# A nanobody against the helical face of ribonuclease VapC

The surface this nanobody covered on ribonuclease VapC, from an Armatimonadota bacterium, was mostly helical. Phenylalanine, leucine and methionine side chains lay alongside a cluster of alanines, with glutamates and lysines adding charge to the site.

Target sequence: MSQNEFILDSYAMLVFLQKEPGYGRVEALLKRAMSGEVKLHISAINMAEVQYYVIRRGRDAAKILAALEALPFRVESADSYIPAAVELKAKYGIPLPDCFAAAVAQDLKCPLVTGDREFRKLGEAVTVEWLR

Starting nanobody: QVQLVESGGGLVRPGGSLRLSCAASGSTSNLLIMGWYRQAPGKQRELVARINSYGRAGYADSVKGRFTISRDNAKNAVYLQMNSLKPEDTAVYYCNALPLEGSLFDYWGQGTQVTVSS

Modelled complex:
């Protein structure tokens, strides 16, 4: 059931949190995951990026961080993906956090949901569902 | 749109107990967080306890060990069991819910008064 699993990166999460163009797709995926219809993954590295953004934003940070913990994600450990992420970095030159998202998507063989143009450099190495 | 209605407030003597209830109605299929805040006269509203849809709870330091939050997802209700009440627990208690939405907009109840005095 490959259409039932998706990887989100920090771009997708920030689009949702800020209600930017594309947020409706992320919201729909989150609702389906809440009901058990789909399974959502995010690399721990990308979750850290989202949490950093929320902390830097300041006001309401504790409430928003609690909401992030409540979201129905499988948070994928960074340790097991280091070799794959480093190889992607060496081959394609995209930012290292993006390489962790891509490594998870390759391993799980499911689409990466993002609007971050850096992922175009990967070509067919990762299936991307573009938010824009 | 979520509507929240609190109940269970009242007057109780120090050392006593109360149980607050809050029922959510409207668009309640995706409530991420439910919780309780309180506001005493002349003070800022403060978090008392919150609980996510998986049952993970968090508490203000001032109430740890005395208050217990719980949640019934089937009824879209949240409860606050308040034991060993002290005069400083006197406040209006507000129910809060955070549904899954962009911008993570939350909803508030009208509040229920809790008074702890001799």
């Amino acid at each position: 059931m490959s259409q039932n699993e998706f990887i989100l990166d920090s771009y997708a999460m920030l689009v949702f949190l800020q209600k930017e163009p594309g947020y409706g797709r992320v919201e729909a995926l989150l609702k389906r995951a809440m009901s058990g219809e789909v399974k959502l993954h995010i690399s721990a590295i990308n979750m850290a990026e989202v949490q950093y953004y929320v902390i830097r934003r300041g006001r309401d940070a504790a409430k928003i961080l609690a909401a992030l913990e409540a979201l129905p994600f499988r948070v994928e450990s960074a340790d097991s993906y280091i070799p794959a992420a480093v190889e992607l970095k060496a081959k394609y030159g995209i930012p290292l956090p993006d390489c962790f998202a891509a490594a998870v998507a390759q391993d799980l063989k499911c689409p990466l949901v993002t609007g971050d143009r850096e992922f175009r450099k990967l070509g067919e190495a990762v299936t991307v569902e573009w938010l824009r | 749109q979520v509507q929240l209605v609190e109940s269970g407030g009242g007057l109780v003597r120090p050392g006593g107990s109360l149980r607050l209830s809050c029922a959510a109605s409207g668009s309640t299929s995706n409530l991420l967080i439910m919780g309780w805040y309180r506001q005493a006269p002349g003070k800022q509203r403060e978090l008392v306890a919150r609980i996510n849809s998986y049952g993970r709870a968090g508490y203000a330091d001032s109430v740890k060990g005395r208050f217990t939050i719980s949640r019934d997802n089937a009824k879209n209700a949240v409860y606050l069991q308040m034991n060993s009440l002290k005069p400083e627990d006197t406040a209006v208690y507000y129910c809060n819910a955070l549904p899954l939405e962009g911008s993570l907009f939350d909803y508030w109840g009208q509040g229920t008064q809790v008074t702890v005095s001799s």

All structures and all changes in binding described here were computed, and none was checked by experiment. Numbering runs sequentially along each chain and does not follow an antibody scheme.

In the starting model, L32 of the binder's CDR1 rested against target M34, A70 and L71, and its neighbour I33 against target A66 and A70. In CDR2, R50 met target A66, N52 met target A70, and R56 formed a salt bridge with target E69. In CDR3, L100 sat among target F16, L30 and K31, L104 lay against target F16 and L17, and D106 paired with target K63. Each variant was made from the running best, initially this design.

## CDR2 and the surface around target A70

The first variant was N30L/R50Q/Y54F/R56K. Binder N30 had grazed target K31 and M34, and binder Y54 had grazed target A70 and P72, while the two arginines had engaged target A66 and E69. Following these substitutions, the target was predicted to be bound worse than by the starting design, which was kept.

The variant could not be placed reliably, so its contacts were unknown. Lysine keeps a positive charge but has less reach and less hydrogen-bonding capacity than arginine, which may have weakened the link to target E69, though any of the substitutions could have been responsible.

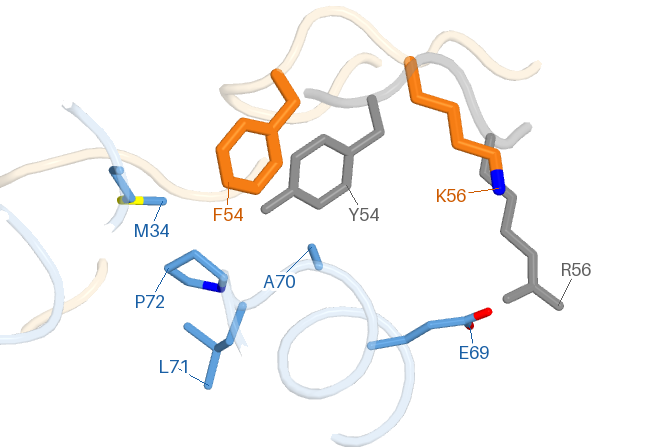
Binder Y54F and R56K near target M34, E69, A70, L71 and P72, with old side chains in gray, new ones in orange and target residues in blue. Each close-up shows one of several predicted models, with close polar atoms joined by dashes; the text goes by what most predictions agree on, which may be fewer bonds.

## CDR3 and the patch around target F16

Y54L/L98P/L100Y/S103N replaced the leucine seated among target F16, L30 and K31. It also changed binder residues with only faint contacts: Y54 by target A70 and P72, L98 by target A67, and S103 by target F16, L17 and K19. The computed verdict was greatly reduced binding, and the variant was dropped.

No dependable pose emerged. Proline restricts the backbone and tyrosine needs more room than leucine, so a distorted or crowded CDR3 was plausible, but the effects could not be separated.

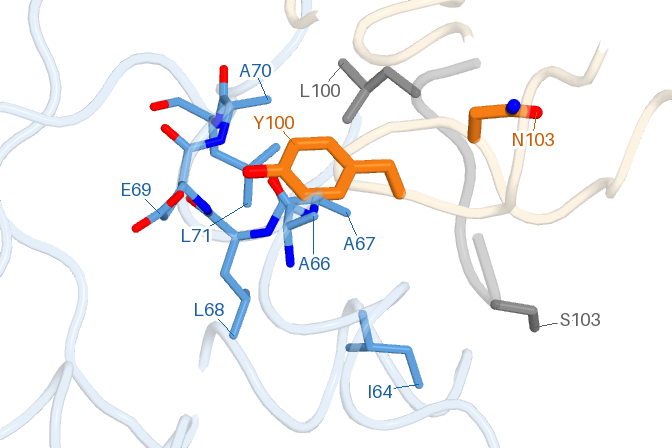
Binder L100Y and S103N, laid onto the earlier design's pose, with target I64 and A66 through L71.

L100S changed only the binder leucine that met target F16, L30 and K31. With it applied, modelled binding fell sharply, and the starting design stayed in place.

The model again found no convincing placement, but this time the loss belonged to one position. Serine is short and polar, and it probably could not cover the nonpolar surface that leucine had shielded from water.

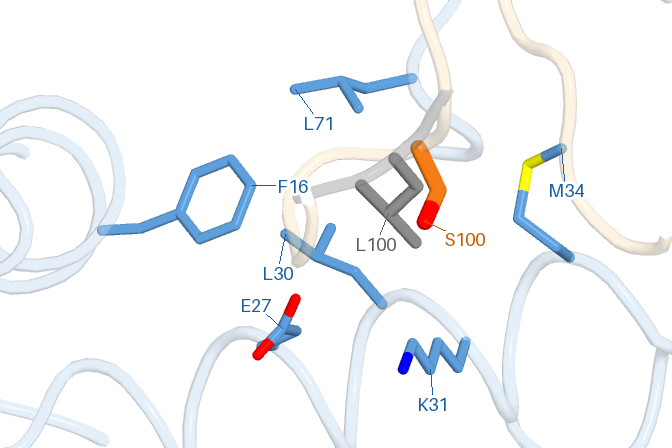
Binder L100S, laid onto the earlier design's pose, among target F16, E27, L30, K31, M34 and L71.

L100F put an aromatic ring in place of the same leucine, beside target F16, L30 and K31. The model's output was impaired binding, so leucine was retained.

There were no trustworthy contacts to inspect. The penalty was smaller than with serine, which suggested that nonpolar character helped but that shape mattered too: a broad, rigid ring may fit poorly where a branched aliphatic chain fits well.

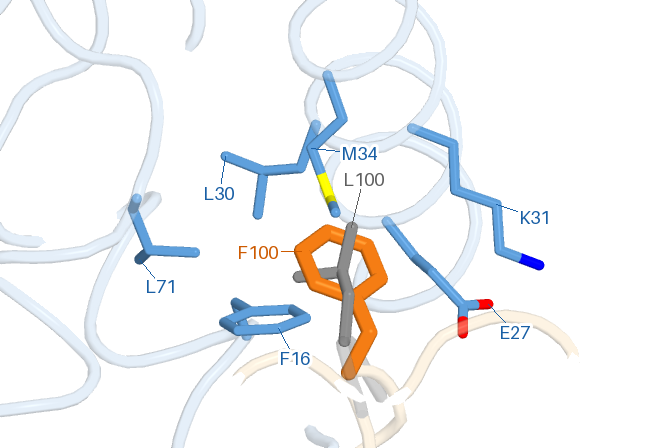
Binder L100F among target F16, E27, L30, K31, M34 and L71.

## The margins near target P72 and E27

Y54R/E101L altered two lightly engaged binder residues. Y54 had skimmed target A70 and P72, and E101 had skimmed target F16 and E27. Once both were replaced, binding was expected to decrease relative to the running best, and neither substitution was kept.

The pose was too uncertain for contacts to explain this. Both substitutions made the binder more positive, which might have been unwelcome on a surface bearing target K31 and K63.

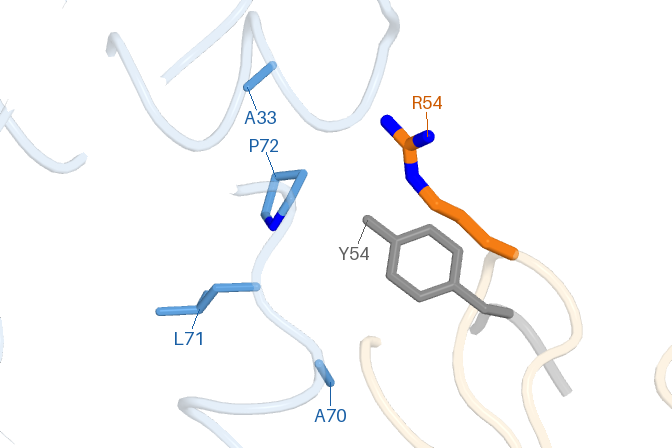
Binder Y54R beside target A33, A70, L71 and P72.

## CDR1 and its neighbouring loops

M34L changed the binder's own M34, a CDR1 residue with no lasting contact with the target. Carrying it, the binder was predicted to attach far more firmly, and this variant became the running best.

The new leucine made no lasting contact either. The gains appeared in CDR3, where binder L98 settled against target K63, and binder S103 lay against target L17 and hydrogen-bonded to the backbone of target F16. This CDR1 position usually points into a nanobody's core, so leucine may have adjusted the packing that supports the loops.

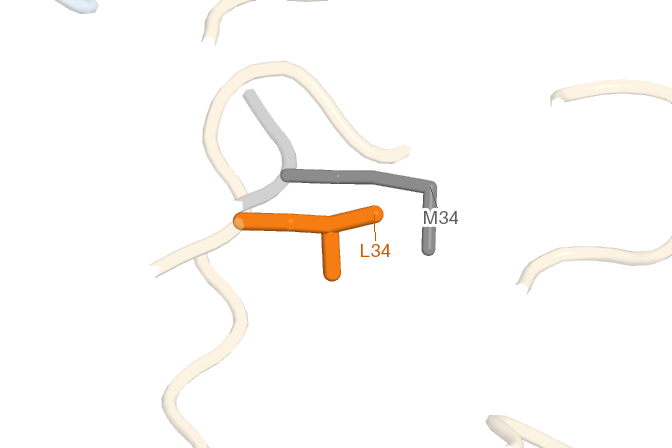
Binder M34L, with no target residue close enough to be drawn.

L32D/N52D/Y54F/L104F was built on that design. Binder L32 had rested against target M34, A70 and L71, and binder L104 against target L17 and I64. Target A70 had also been touched by binder Y54 and, faintly, N52. Following these substitutions, the target was predicted to be bound far worse than by the running best, and the set was discarded.

No reliable complex was obtained. Burying aspartate against nonpolar residues costs it its surrounding water without supplying a partner charge. That made the new acids reasonable suspects, although neither was tested alone.

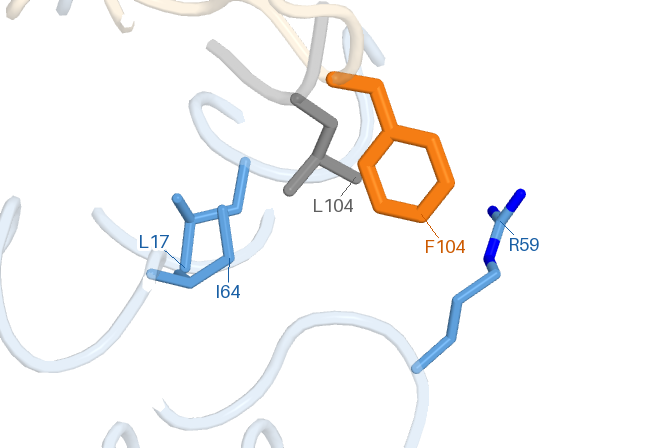
Binder L104F, laid onto the earlier design's pose, with target L17, R59 and I64.

## CDR3 between target Y23 and K63

S103W/D106E replaced the binder serine that had touched target L17 and bonded to the backbone of target F16, and lengthened the acid paired with target K63. The computed verdict was reduced binding, leaving the M34L design as the running best.

Binder W103 spread across target F16, L17, A67, L68 and L71, and binder E106 kept the salt bridge. However, the serine's hydrogen bond was gone, binder L98 left target K63, and binder L104 left target L17. The large ring may have won its contacts by displacing its neighbours.

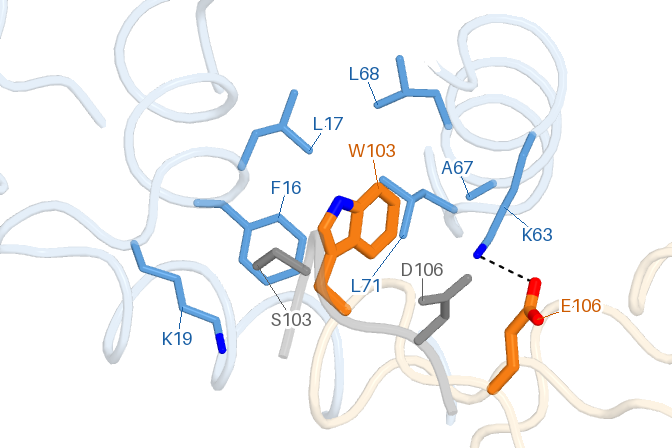
Binder S103W and D106E with target F16, L17, K19, K63, A67, L68 and L71.

L31I/S53Q/A57T/S103G removed that same serine side chain from beside target F16 and L17. Binder S53 had only brushed target A70, and binder L31 and A57 had made no persistent contact. With this set applied, modelled binding was enhanced, and all four substitutions joined M34L in the running best.

Binder Q53 hydrogen-bonded to the backbone of target A70, and the backbone of binder G103 bonded to target Y23. Binder L98 gained target A67, while binder L100 exchanged target K31 for target M34 and L71. Glutamine's longer reach and glycine's backbone freedom could both have contributed.

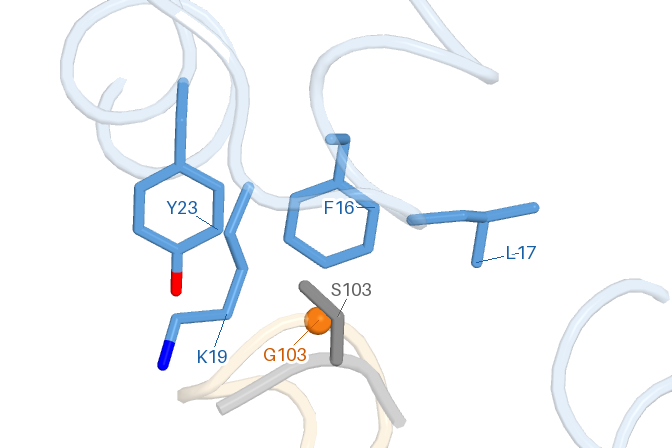
Binder S103G near target F16, L17, K19 and Y23.

E101N neutralised a binder glutamate that by then lay against target E27 and K31 and formed a salt bridge with the lysine. The model's output was essentially unaltered binding, and the running best stood.

Binder N101 only grazed target F16 and E27. The backbone bonds from binder G102 and G103 to target Y23 disappeared, as did the contact of binder L104 with target A67. In exchange, binder L32, Q53 and L100 gained target A70, M34 and K31, respectively. Either these gains offset the losses, or the salt bridge had been worth little, as is common where water competes for the charges.

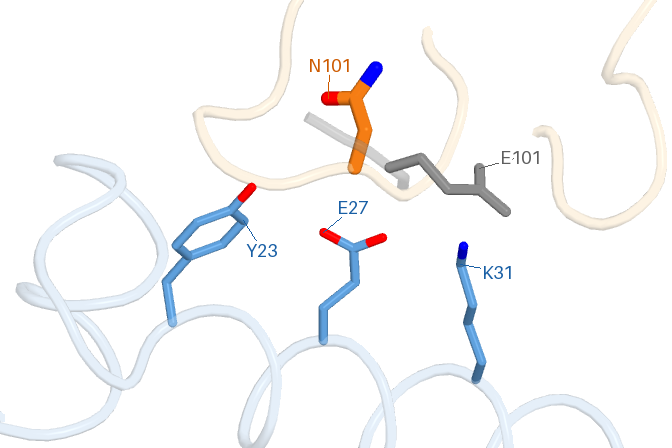
Binder E101N with target Y23, E27 and K31.

N30I/L98M/G103V/L104W came next. Binder N30 had touched target M34, binder L98 had met target K63 and A67, binder G103 had bonded to target Y23, and binder L104 had nestled among target F16, L17, I64 and A67. Once all four were replaced, binding was expected to decrease steeply, and none was carried forward.

Binder I30 and M98 still touched target M34 and K63, respectively, and binder V103 traded the hydrogen bond for contact with target L17 and A67. Binder W104 reached target L17, R57 and I64 and bonded to the backbone of that leucine. Meanwhile, binder L100 lost target M34 and L71. The added bulk probably shifted CDR3 out of a better fit.

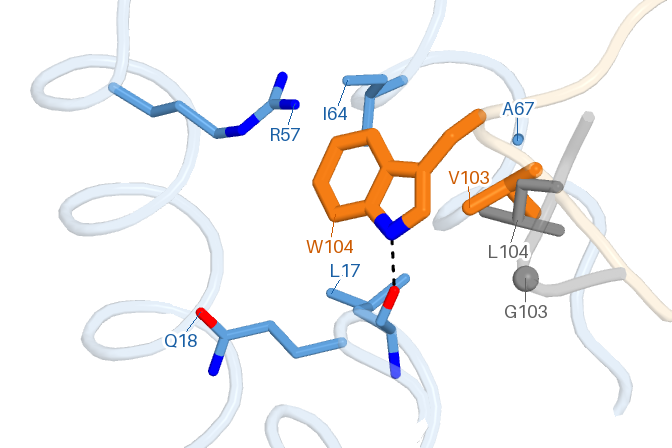
Binder L104W and G103V, with the old binder laid onto the new pose, near target L17, Q18, R57, I64 and A67.

G103S alone restored serine where the binder's glycine backbone had bonded to target Y23. Carrying it, the binder was predicted to attach less firmly, so glycine stayed.

The serine merely skimmed target F16 through K19, and binder G102 also lost its bond to target Y23, although binder L32 and Q53 gained target A70 and M34, respectively. In this background, glycine seemed to allow a loop shape that brought the backbone within bonding distance of the target.

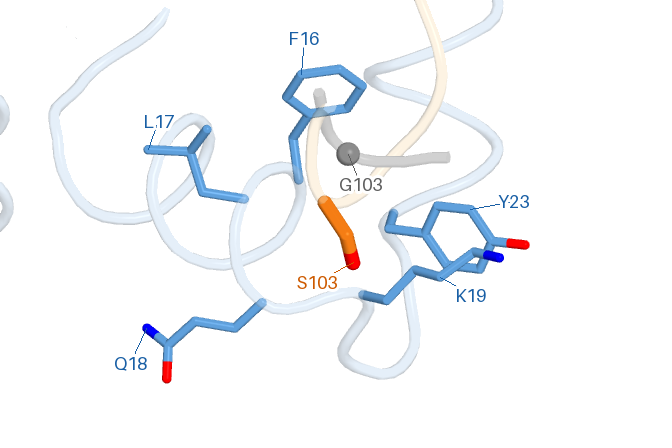
Binder G103S beside target F16, L17, Q18, K19 and Y23.

## The target helix from E27 to M34

P99A/L100I changed a binder proline with no steady target contact, together with the leucine then lying against target F16, L30, M34 and L71. Following these substitutions, the target was predicted to be bound better, and the variant became the running best.

Binder I100 lay against target F16, E27, K31 and M34. Binder N30 gained target K31 and binder L32 and N52 gained target A70, while binder I33 and L98 lost target A67 and binder E101 lost target E27. Such scattered changes suggested that the binder had reseated, through either a freer backbone or a differently branched side chain.

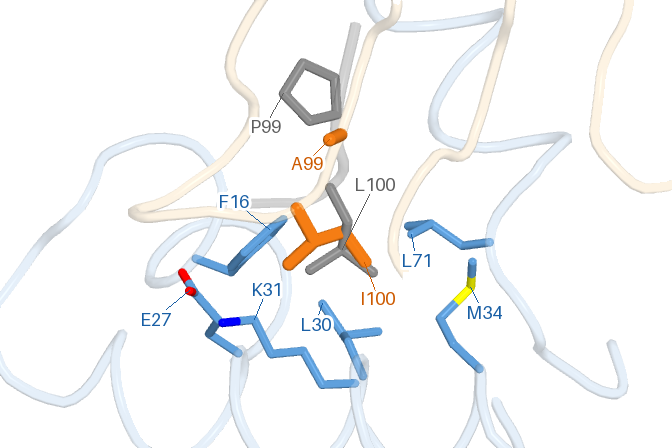
Binder P99A and L100I with target F16, E27, L30, K31, M34 and L71.

I100L kept A99 but returned leucine to the place where isoleucine had met target F16, E27, K31 and M34. The computed verdict was roughly unchanged binding, and isoleucine remained.

The leucine touched target F16, L30 and K31, as it had at the start. Because the two isomers performed alike, the preceding gain probably came from P99A, perhaps by relieving a constraint on CDR3.

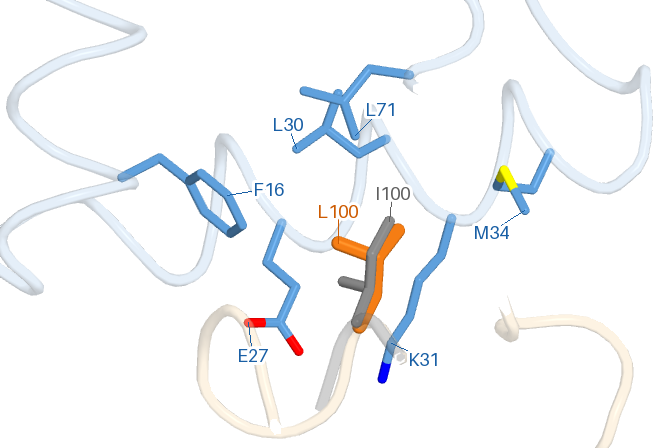
Binder I100L among target F16, E27, L30, K31, M34 and L71.

S29D/G103S replaced a binder serine that had grazed target M34, along with the glycine whose backbone now bonded to target E27. With the pair applied, modelled binding was about maintained, and the running best did not change.

Binder D29 stayed at the fringe of target M34. Binder S103 hydrogen-bonded to the backbones of target F16 and L17 and lay against target F16 and K19, while binder I100 gained target L30 and L71. Serine may have been tolerated this time because the altered loop let it find partners, though a contribution from S29D could not be excluded.

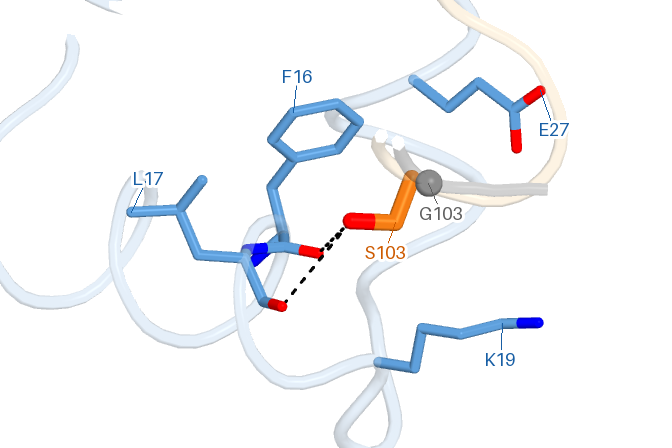
Binder G103S with target F16, L17, K19 and E27.

## The interface as a whole

The best design overall carried L31I/M34L/S53Q/A57T/P99A/L100I/S103G. It was predicted to bind far better than the start, and its interface was modelled with confidence.

Final nanobody: QVQLVESGGGLVRPGGSLRLSCAASGSTSNILILGWYRQAPGKQRELVARINQYGRTGYADSVKGRFTISRDNAKNAVYLQMNSLKPEDTAVYYCNALAIEGGLFDYWGQGTQVTVSS

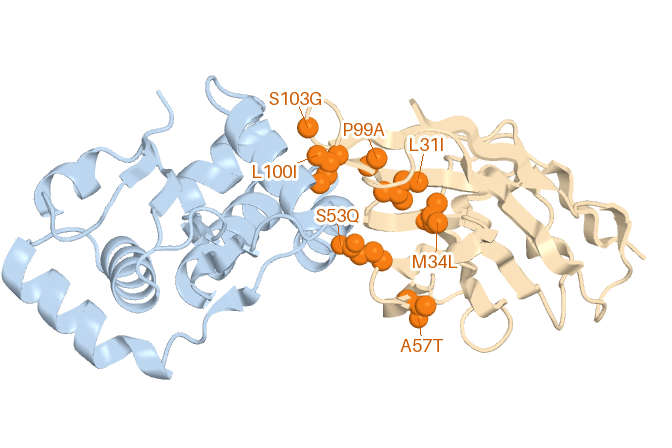
The final complex, with the target in pale blue, the binder in pale orange and side chains that differ from the start as orange spheres.

The predictions favored a binder with medium-sized aliphatic side chains on the nonpolar surface: leucine or isoleucine at position 100 by target F16, L104 by target F16 and L17, and L32 by target M34, A70 and L71. Of these, only position 100 was tested alone. Around them, the best design had binder Q53 bonded to the backbone of target A70, binder G102 and G103 offering their backbones to target E27, and binder R56 and D106 paired with target E69 and K63. Binder residues that did not touch the target also mattered, with leucine clearly favored at 34 and alanine probably favored at 99.

The predictions disfavored serine or an aromatic ring at binder position 100. They also went against combinations that put acids at 32 and 52 or added bulk at 103 and 104, even when the larger residues made new contacts. What they favored in CDR3 was a compact fit, with glycine at 103, or serine where the surrounding sequence accommodated it.